# A nanobody on the helical surface of YlbF

The surface this nanobody covers is built mainly from helices of its target, the cell fate regulator YlbF from Thermoactinomycetaceae. A hydrophobic patch lies in the middle, with a lysine-bearing edge on one side and an acidic stretch on the other. All structures and outcomes here are computed predictions about the interface, and none has been checked by experiment.

Target sequence: MKTIDMTELLSDAYDLADEINKSHEVQSYLSSQAELQEDAEAQKLIKEFQKQKELYEETKRFGIFHPNYHEAKQKIEEVQTQLRNNSAIRQFLEAEERLDQLLYQISSTIAKSVSHQIHIPIPESSTPRKQKRGMCQS

Starting nanobody: EVQLVESGGGVVQPGRSLRLSCAASGFLFFFYNMHWVRQAPGKGLEWIGNIDDLSNTNYNPSLKSLVTISRDDSTNTLYLQMNSLRAEDTAIYYCARETRTDGLLLYWGKGTLVTVSS

Predicted starting complex, target first:
């Protein structure tokens, strides 16, 4: 080795990201996210949960023996059940779970392919730039 | 896309307090358990604590009296309040999101540096 072409290595990483973005798991996640954003009942339940969570947290500051604490806890649990039973929310959460599994498998495969004594996790929150490749690829 | 962006780090004098923020996007933040983790120079990762979807918290016992984790679901923001800072609290501080089914910390921010020096 005199020189490693880091541009080529990074280009291959971006190509992997492009293939991941074309996967069934990413496409299902994006379509279910769009359907969730347009589902009025689901959005109403999400707003209701956020409201009830704020109320529940207010009652916790007065202590768990306060009568309003148990009423607020029961209400938020009812709303949680409604959230889990909503089809758009359930579909989105299931798609997210499958995507999480895919990303975990990819990260794990890369880590296991590197030396066992070197664990360098790939940053999941990084947003790599898409590269335009000059080579003919379709 | 899941994004976690930490902020609020910087240089601070010993004994002072600091509040870190983590802005979240790309997921239903209110559903997820969130964590704070730090890494001091030359050391491994140290778990600070977590907060669940009902705002119940658990803390690393060695840090329990020094930190408070909170969340604001209306702004999708996770907070870490640190008090009585010491030089040993110098570290990069990360927020992380659990996966729903396995409890894995799959999604991490890039971190924010806190330096405690006199």
């Amino acid at each position: 080795m005199k020189t490693i072409d880091m541009t080529e290595l990074l280009s291959d990483a971006y190509d992997l990201a492009d293939e991941i973005n074309k996967s069934h798991e990413v496409q299902s996640y994006l379509s279910s996210q769009a359907e969730l954003q347009e589902d009025a009942e689901a959005q109403k339940l999400i707003k209701e949960f956020q409201k009830q969570k704020e109320l529940y947290e207010e009652t916790k500051r007065f202590g768990i023996f306060h009568p309003n604490y148990h009423e607020a806890k029961q209400k938020i649990e009812e709303v949680q059940t409604q959230l889990r039973n909503n089809s758009a929310i359930r579909q989105f959460l299931e798609a997210e779970e499958r995507l999480d599994q895919l990303l975990y498998q990819i990260s794990s495969t890369i880590a296991k392919s590197v030396s066992h004594q070197i664990h360098i996790p790939i940053p999941e929150s990084s947003t790599p730039r898409k590269q335009k490749r000059g080579m003919c690829q379709s | 896309e899941v994004q976690l962006v930490e902020s609020g780090g910087g240089v601070v004098q010993p004994g002072r307090s600091l509040r870190l923020s983590c802005a979240a996007s790309g997921f239903l933040f209110f559903f997820y358990n969130m964590h704070w983790v730090r890494q001091a120079p030359g050391k491994g990762l140290e778990w600070i604590g977590n907060i669940d979807d009902l705002s119940n918290t658990n803390y690393n016992p060695s840090l329990k009296s020094l930190v408070t984790i909170s969340r604001d679901d209306s702004t999708n923001t996770l907070y870490l309040q640190m008090n009585s800072l010491r030089a040993e609290d110098t570290a990069i501080y990360y927020c992380a999101r659990e996966t729903r089914t396995d409890g894995l910390l799959l999604y991490w921010g890039k971190g924010t540096l806190v330096t405690v020096s006199s």

Numbering is sequential along each chain and follows no antibody scheme. In the starting model, the binder's CDR1 loop sets Leu28, Phe30 and Phe31 against the hydrophobic patch. CDR2 meets target Lys53, Glu57 and Lys60, while CDR3 follows the helix from target Glu96 to Tyr104. Each mutant is compared with the parent, meaning the best design so far.

## The hydrophobic patch and its charged borders

F27Y/L28I/R97K is predicted to be neutral. In the parent, binder Phe27 grazes target Tyr29 and Glu96, Leu28 rests on target Leu36 and Phe92, and Arg97 forms salt bridges with target Glu96 and Asp100. Each replacement preserves the chemical class, which may explain the tie, but the mutant cannot be placed reliably. The parent stays.

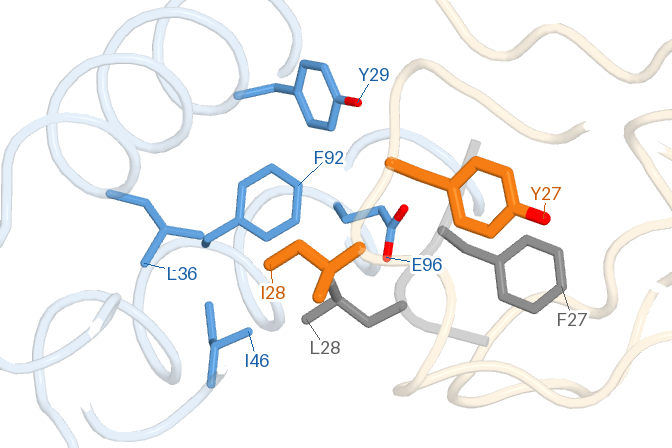
L28I and F27Y, with old side chains in gray and new ones in orange, near target Tyr29, Leu36, Phe92 and Glu96 in blue. Throughout, dashed lines are the polar contacts of just the one model drawn; the description keeps to bonds found in a majority of the models.

D53Y/N56Q ranks level with the parent and is set aside. In a shifted pose, binder Tyr53 keeps the backbone hydrogen bond to target Lys53 and adds packing against Phe49. Binder Gln56 loses the asparagine's hydrogen bond to target Lys60, so gain and loss may cancel.

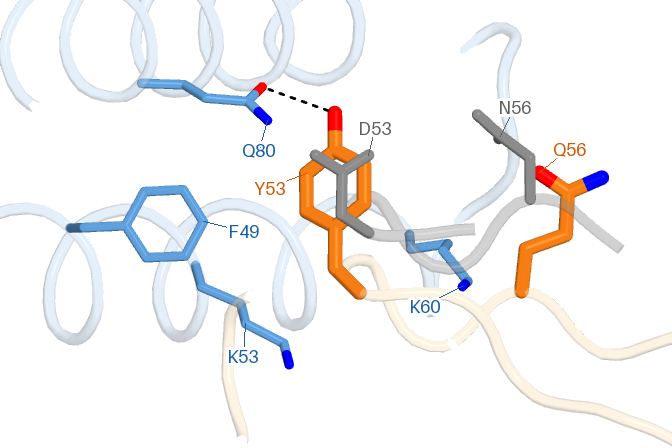
D53Y and N56Q beside target Phe49, Lys53, Lys60 and Gln80.

With L54Q/R97Y, computed binding goes down. The parent's Leu54 touches target Ile76 and makes a backbone hydrogen bond with Lys60. The mutant has no dependable pose, but glutamine is a poorer match for a hydrophobic neighbor, and tyrosine lacks the charge that pairs binder Arg97 with the acidic stretch.

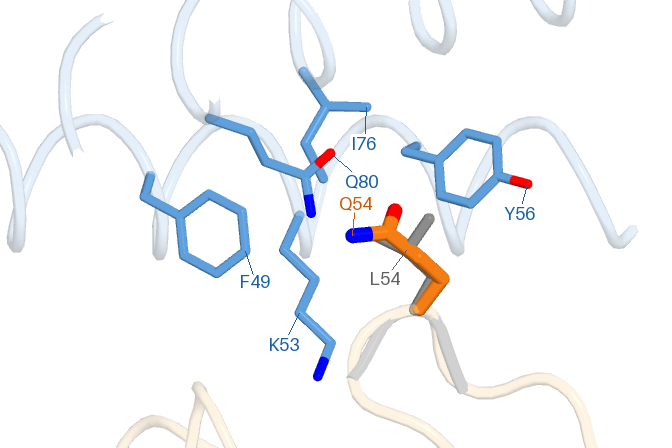
L54Q laid onto the parent's pose, among target Phe49, Tyr56, Ile76 and Gln80.

F31Y/D53G/N56D leaves computed binding about where it was, and the parent is retained. Binder Tyr31 holds on to target Leu93 but loses Leu83, Gly53 gives up the backbone bond to target Lys53, and residue 56 switches its hydrogen bond from target Lys60 to Tyr56. As the pose shifts, neighbors appear to compensate: binder Phe30 reaches target Leu83, and binder Ser55 bonds to target Lys53.

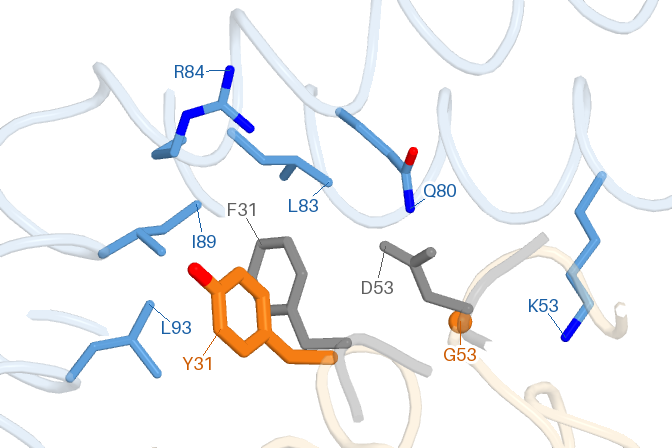
F31Y and D53G with target Lys53, Leu83, Arg84 and Leu93.

G26R/T99V is predicted to be neutral and is not kept. The parent's Gly26 makes a backbone hydrogen bond to target Tyr29, and its Thr99 leans on target Asp100. Valine resembles threonine in shape and could fill the same space, although the model is too uncertain to show the new contacts.

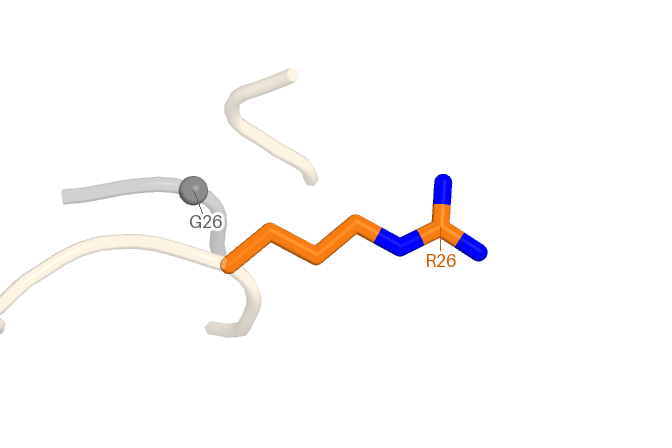
G26R, with no target residue near enough to be drawn.

S55D/D102L ranks higher and becomes the parent. Binder Ser55 was hydrogen bonded to target Glu57; Asp55 instead forms a salt bridge with target Lys53, despite the like charge of Glu57 nearby. Binder Asp102 had no steady partner, whereas Leu102 lies against target Tyr104, whose ring suits a hydrophobic side chain. The pose also moves so that target Arg84 meets binder Phe31 and forms a salt bridge with binder Asp53. Either replacement, or both, could account for the gain.

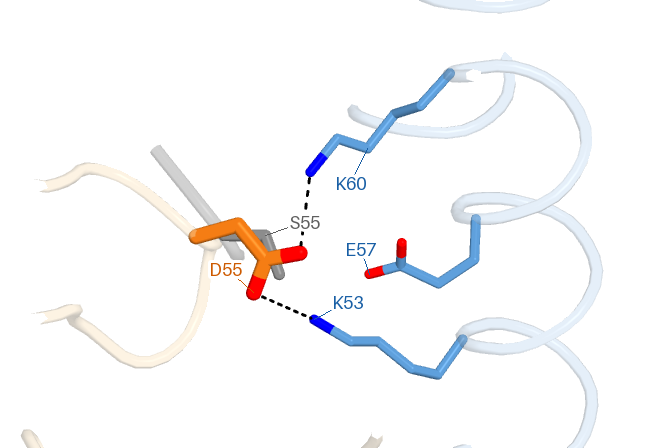
S55D beside target Lys53, Glu57 and Lys60.

## CDR1 and CDR3 along the acidic helix

F31M/T99H is predicted to weaken binding. Binder Phe31 now sits among target Leu83, Arg84, Ile89 and Leu93, and methionine retains only Leu93. Binder His99 still meets target Asp100, but the pose changes, and binder Tyr32 and Tyr107 lose their packing against target Glu96 and Leu103, respectively. The cost seems spread across both loops.

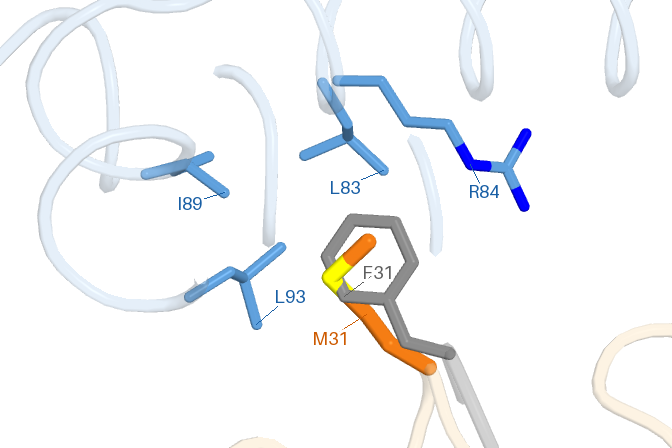
F31M among target Leu83, Arg84, Ile89 and Leu93.

E98R/T99S ranks lower. Binder Glu98 has no regular target contact, and serine removes a methyl group from binder Thr99, which rests on target Asp100. Added positive charge might seem suited to an acidic helix, but without a trustworthy pose the cause of the drop remains open.

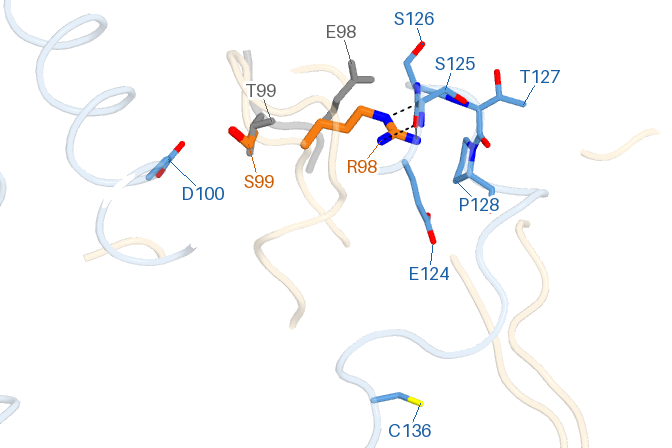
E98R and T99S with target Asp100, Glu124 to Pro128, and Cys136.

T101Q/L105N/L106V is predicted to be deleterious. In the parent, binder Thr101 packs against and hydrogen bonds to target Glu97, Leu105 touches target Cys136, and Leu106 covers target Asp100 and Tyr104. The mutant's placement is uncertain, though a loss of hydrophobic surface from the leucines is a plausible cost.

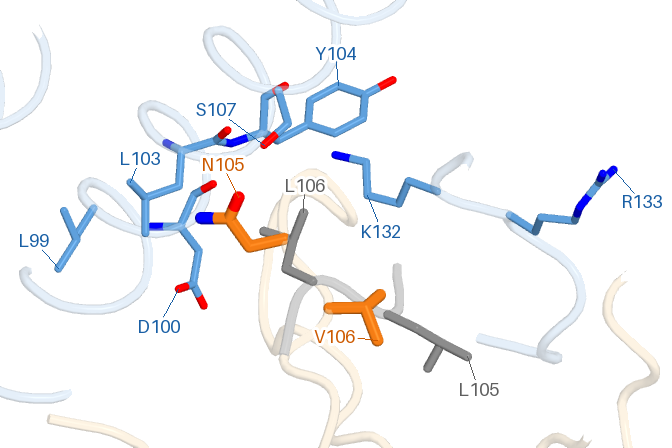
L105N and L106V laid onto the parent's pose, near target Asp100, Leu103, Tyr104 and Ser107.

With F31L/Y32S/Y107I, computed binding goes up, and all three replacements carry forward. Binder Leu31 only skims the patch that phenylalanine occupied, Ser32 drops the hydrogen bond and packing with target Glu96, and Ile107 loses the hydrogen bond to target Asp100 and most contact with Leu103. Elsewhere, binder Leu28 gains target Leu93 and binder Arg100 gains target Glu97. The contacts do not readily explain this improvement.

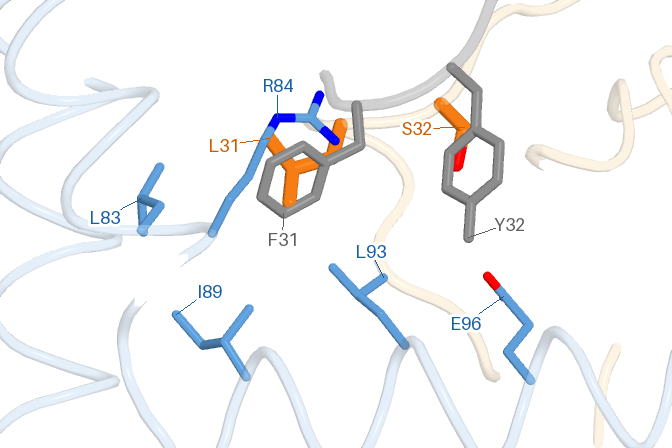
F31L and Y32S near target Leu83, Arg84, Ile89, Leu93 and Glu96.

## The charged contacts of CDR2 and CDR3

D53M/R97Y ranks far lower. The parent's Asp53 has a salt bridge to target Arg84, a hydrogen bond to Gln80 and a backbone bond to Lys53, while its Arg97 pairs with target Glu96 and Asp100. No reliable pose emerges, but removing complementary charges on both sides of the interface is a likely explanation.

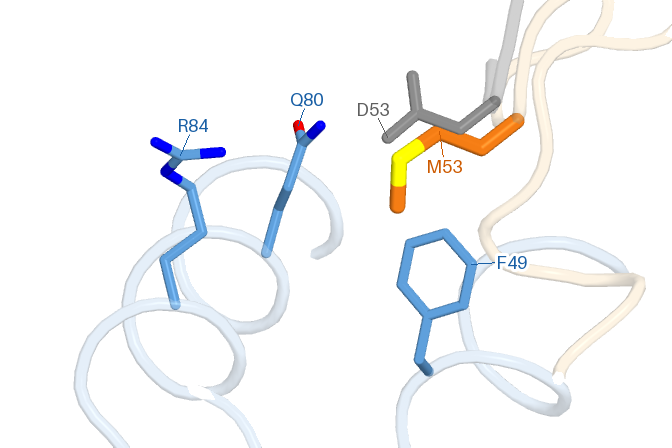
D53M beside target Phe49, Gln80 and Arg84.

D53E/N56D is predicted to strengthen binding and takes over as parent. Binder Glu53 preserves the aspartate's contacts with a longer side chain. Binder Asn56 only brushed target Lys60, and Asp56 forms a salt bridge with it. In the adjusted pose, binder Asp55 settles against target Lys53, while the recently gained packing of binder Leu28 and Arg100 disappears. A better charge match with the lysine-bearing edge may outweigh those losses.

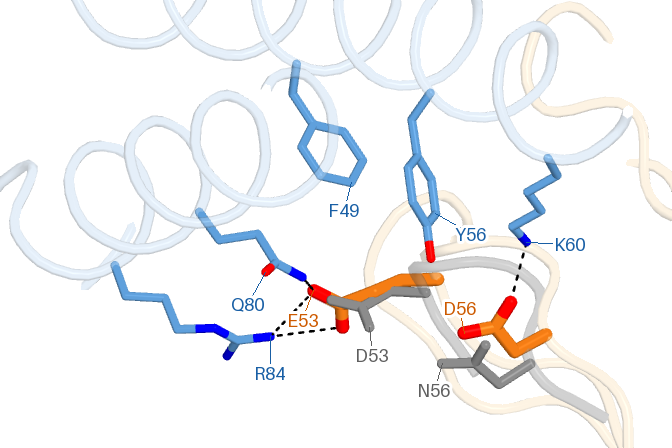
D53E and N56D with target Tyr56, Lys60, Gln80 and Arg84.

## Packing around target Tyr104 and Phe92

For L102V/G103Y, computed binding goes down sharply. Binder Leu102 reaches target Gln101 and Tyr104, whereas the shorter valine holds neither. Binder residue 103 has no steady partner as glycine or tyrosine, though losing glycine may restrict the loop's shape. The pose shifts, separating binder Val2 from target Tyr29 and breaking the backbone bond between binder Gly26 and target Gln33.

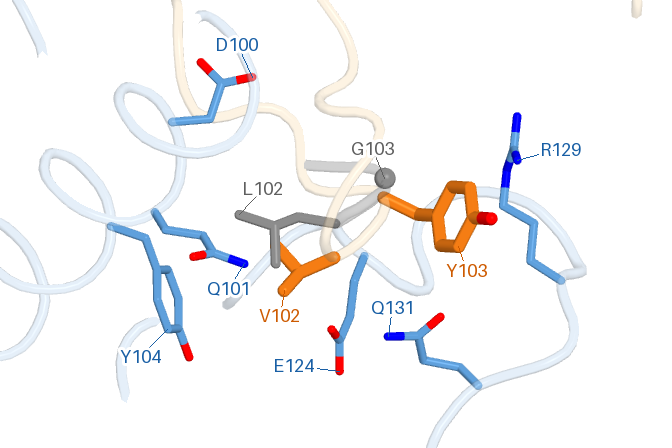
L102V and G103Y near target Asp100, Gln101 and Tyr104.

L28F/L105D ranks lower. Binder Phe28 keeps target Leu36 and Phe92, adding Leu93 and a backbone bond to Glu96, while binder residue 105 has no steady contact before or after. Binder Leu31, Glu53 and Asp55 also gain contacts as the pose moves. However, the binder's Val2 packing and Gly26 bond are lost again, and its Arg97 no longer pairs with target Glu96. A snugger local fit may come at the expense of the wider interface.

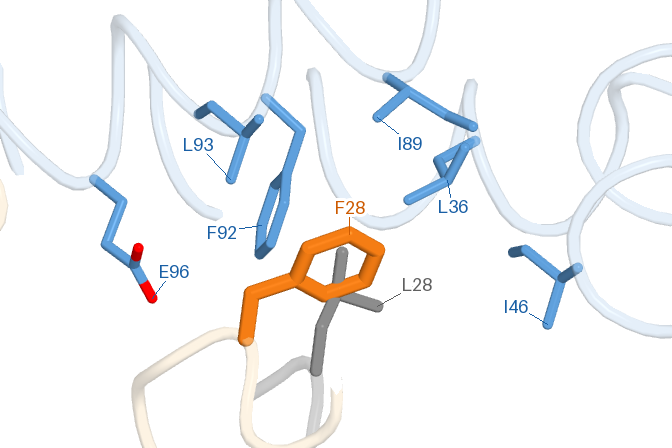
L28F among target Leu36, Phe92, Leu93 and Glu96.

D52G/L104I is predicted to be beneficial and is adopted. Binder residue 52 has no steady target contact in either form, and binder Ile104 lies on target Tyr104 as leucine did. With a change in pose, binder Asp55 loses its packing against target Lys53, and binder Asp56 its salt bridge to target Lys60. Glycine might let CDR2 relax, but the contacts do not account for the gain.

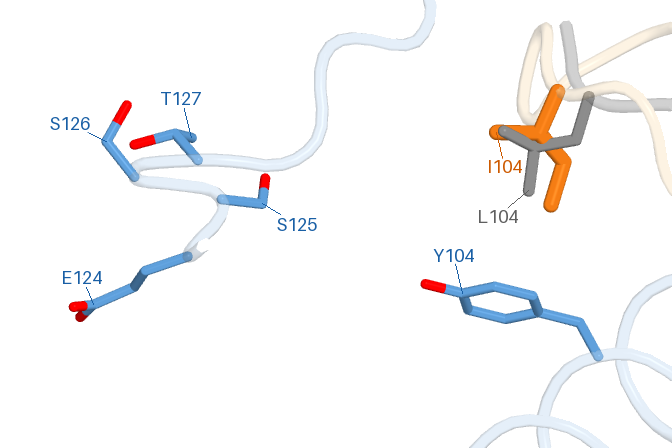
L104I beside target Tyr104 and Glu124 to Thr127.

R97N/L106G is predicted to weaken binding greatly. Binder Asn97 loses the salt bridges to target Glu96 and Asp100, and Gly106 has no side chain to cover target Asp100, Leu103 and Tyr104. The shifted pose brings binder Leu31 onto target Leu93, apparently poor compensation for losing both charge pairing and packing.

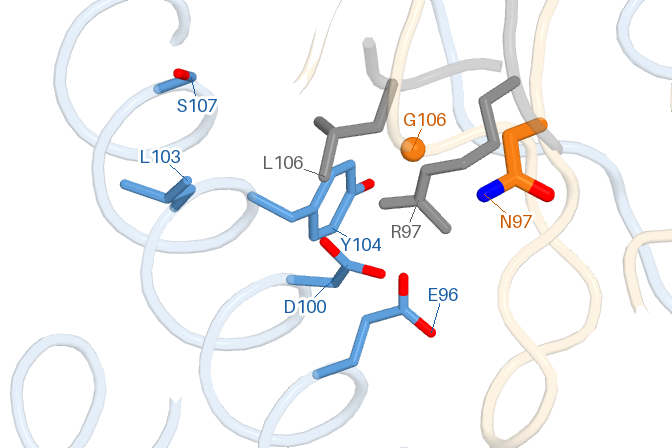
L106G and R97N with target Glu96, Asp100, Leu103 and Tyr104.

L28M/T101N ranks below the parent. Binder Met28 still contacts target Leu36 and Phe92, and Asn101 retains the hydrogen bond and packing with target Glu97. Binder Leu31 even gains target Leu93, and binder Arg100 is no longer close to the like charge of target Arg84. These contacts leave the decline unexplained.

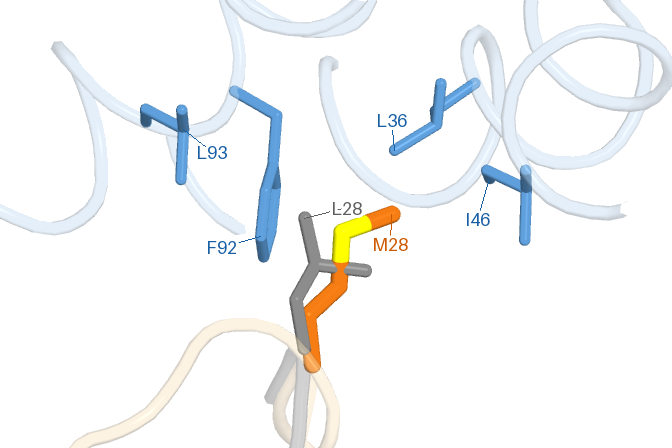
L28M among target Leu36, Ile46, Phe92 and Leu93.

## The whole interface

The best design combines S55D/D102L, F31L/Y32S/Y107I, D53E/N56D and D52G/L104I. It ranks far higher than the starting nanobody, and its interface is predicted with moderate confidence.

Final nanobody: EVQLVESGGGVVQPGRSLRLSCAASGFLFFLSNMHWVRQAPGKGLEWIGNIGELDDTNYNPSLKSLVTISRDDSTNTLYLQMNSLRAEDTAIYYCARETRTLGILLIWGKGTLVTVSS

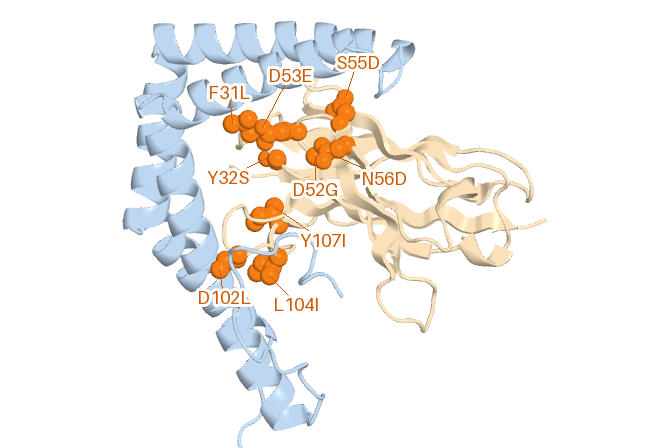
The final complex, with the target in pale blue, the binder in pale orange and side chains that differ from the start as orange spheres.

Because the replacements come in groups, preferences at single positions are inferences. The predictions favor a positive side chain at binder position 97, facing target Glu96 and Asp100: the lysine mutant ties, while every mutant with an uncharged residue there ranks lower. In CDR2 they favor acids, with binder Glu53 reaching target Arg84 and Asp55 pairing with target Lys53. The case for binder Asp56 is weaker, since its salt bridge does not persist.

They also favor aliphatic side chains at binder positions 102, 104 and 106 around target Tyr104, with binder Leu28, Phe30 and Leu54 on the hydrophobic patch and the compact Thr99 and Thr101 along the acidic helix. Aromatic rings at binder positions 31, 32 and 107 appear dispensable. The changes the predictions argue against are removing the charge at binder position 97, shortening its leucines at 102 or 106, making 54 polar, and putting a longer or bulkier side chain at 28.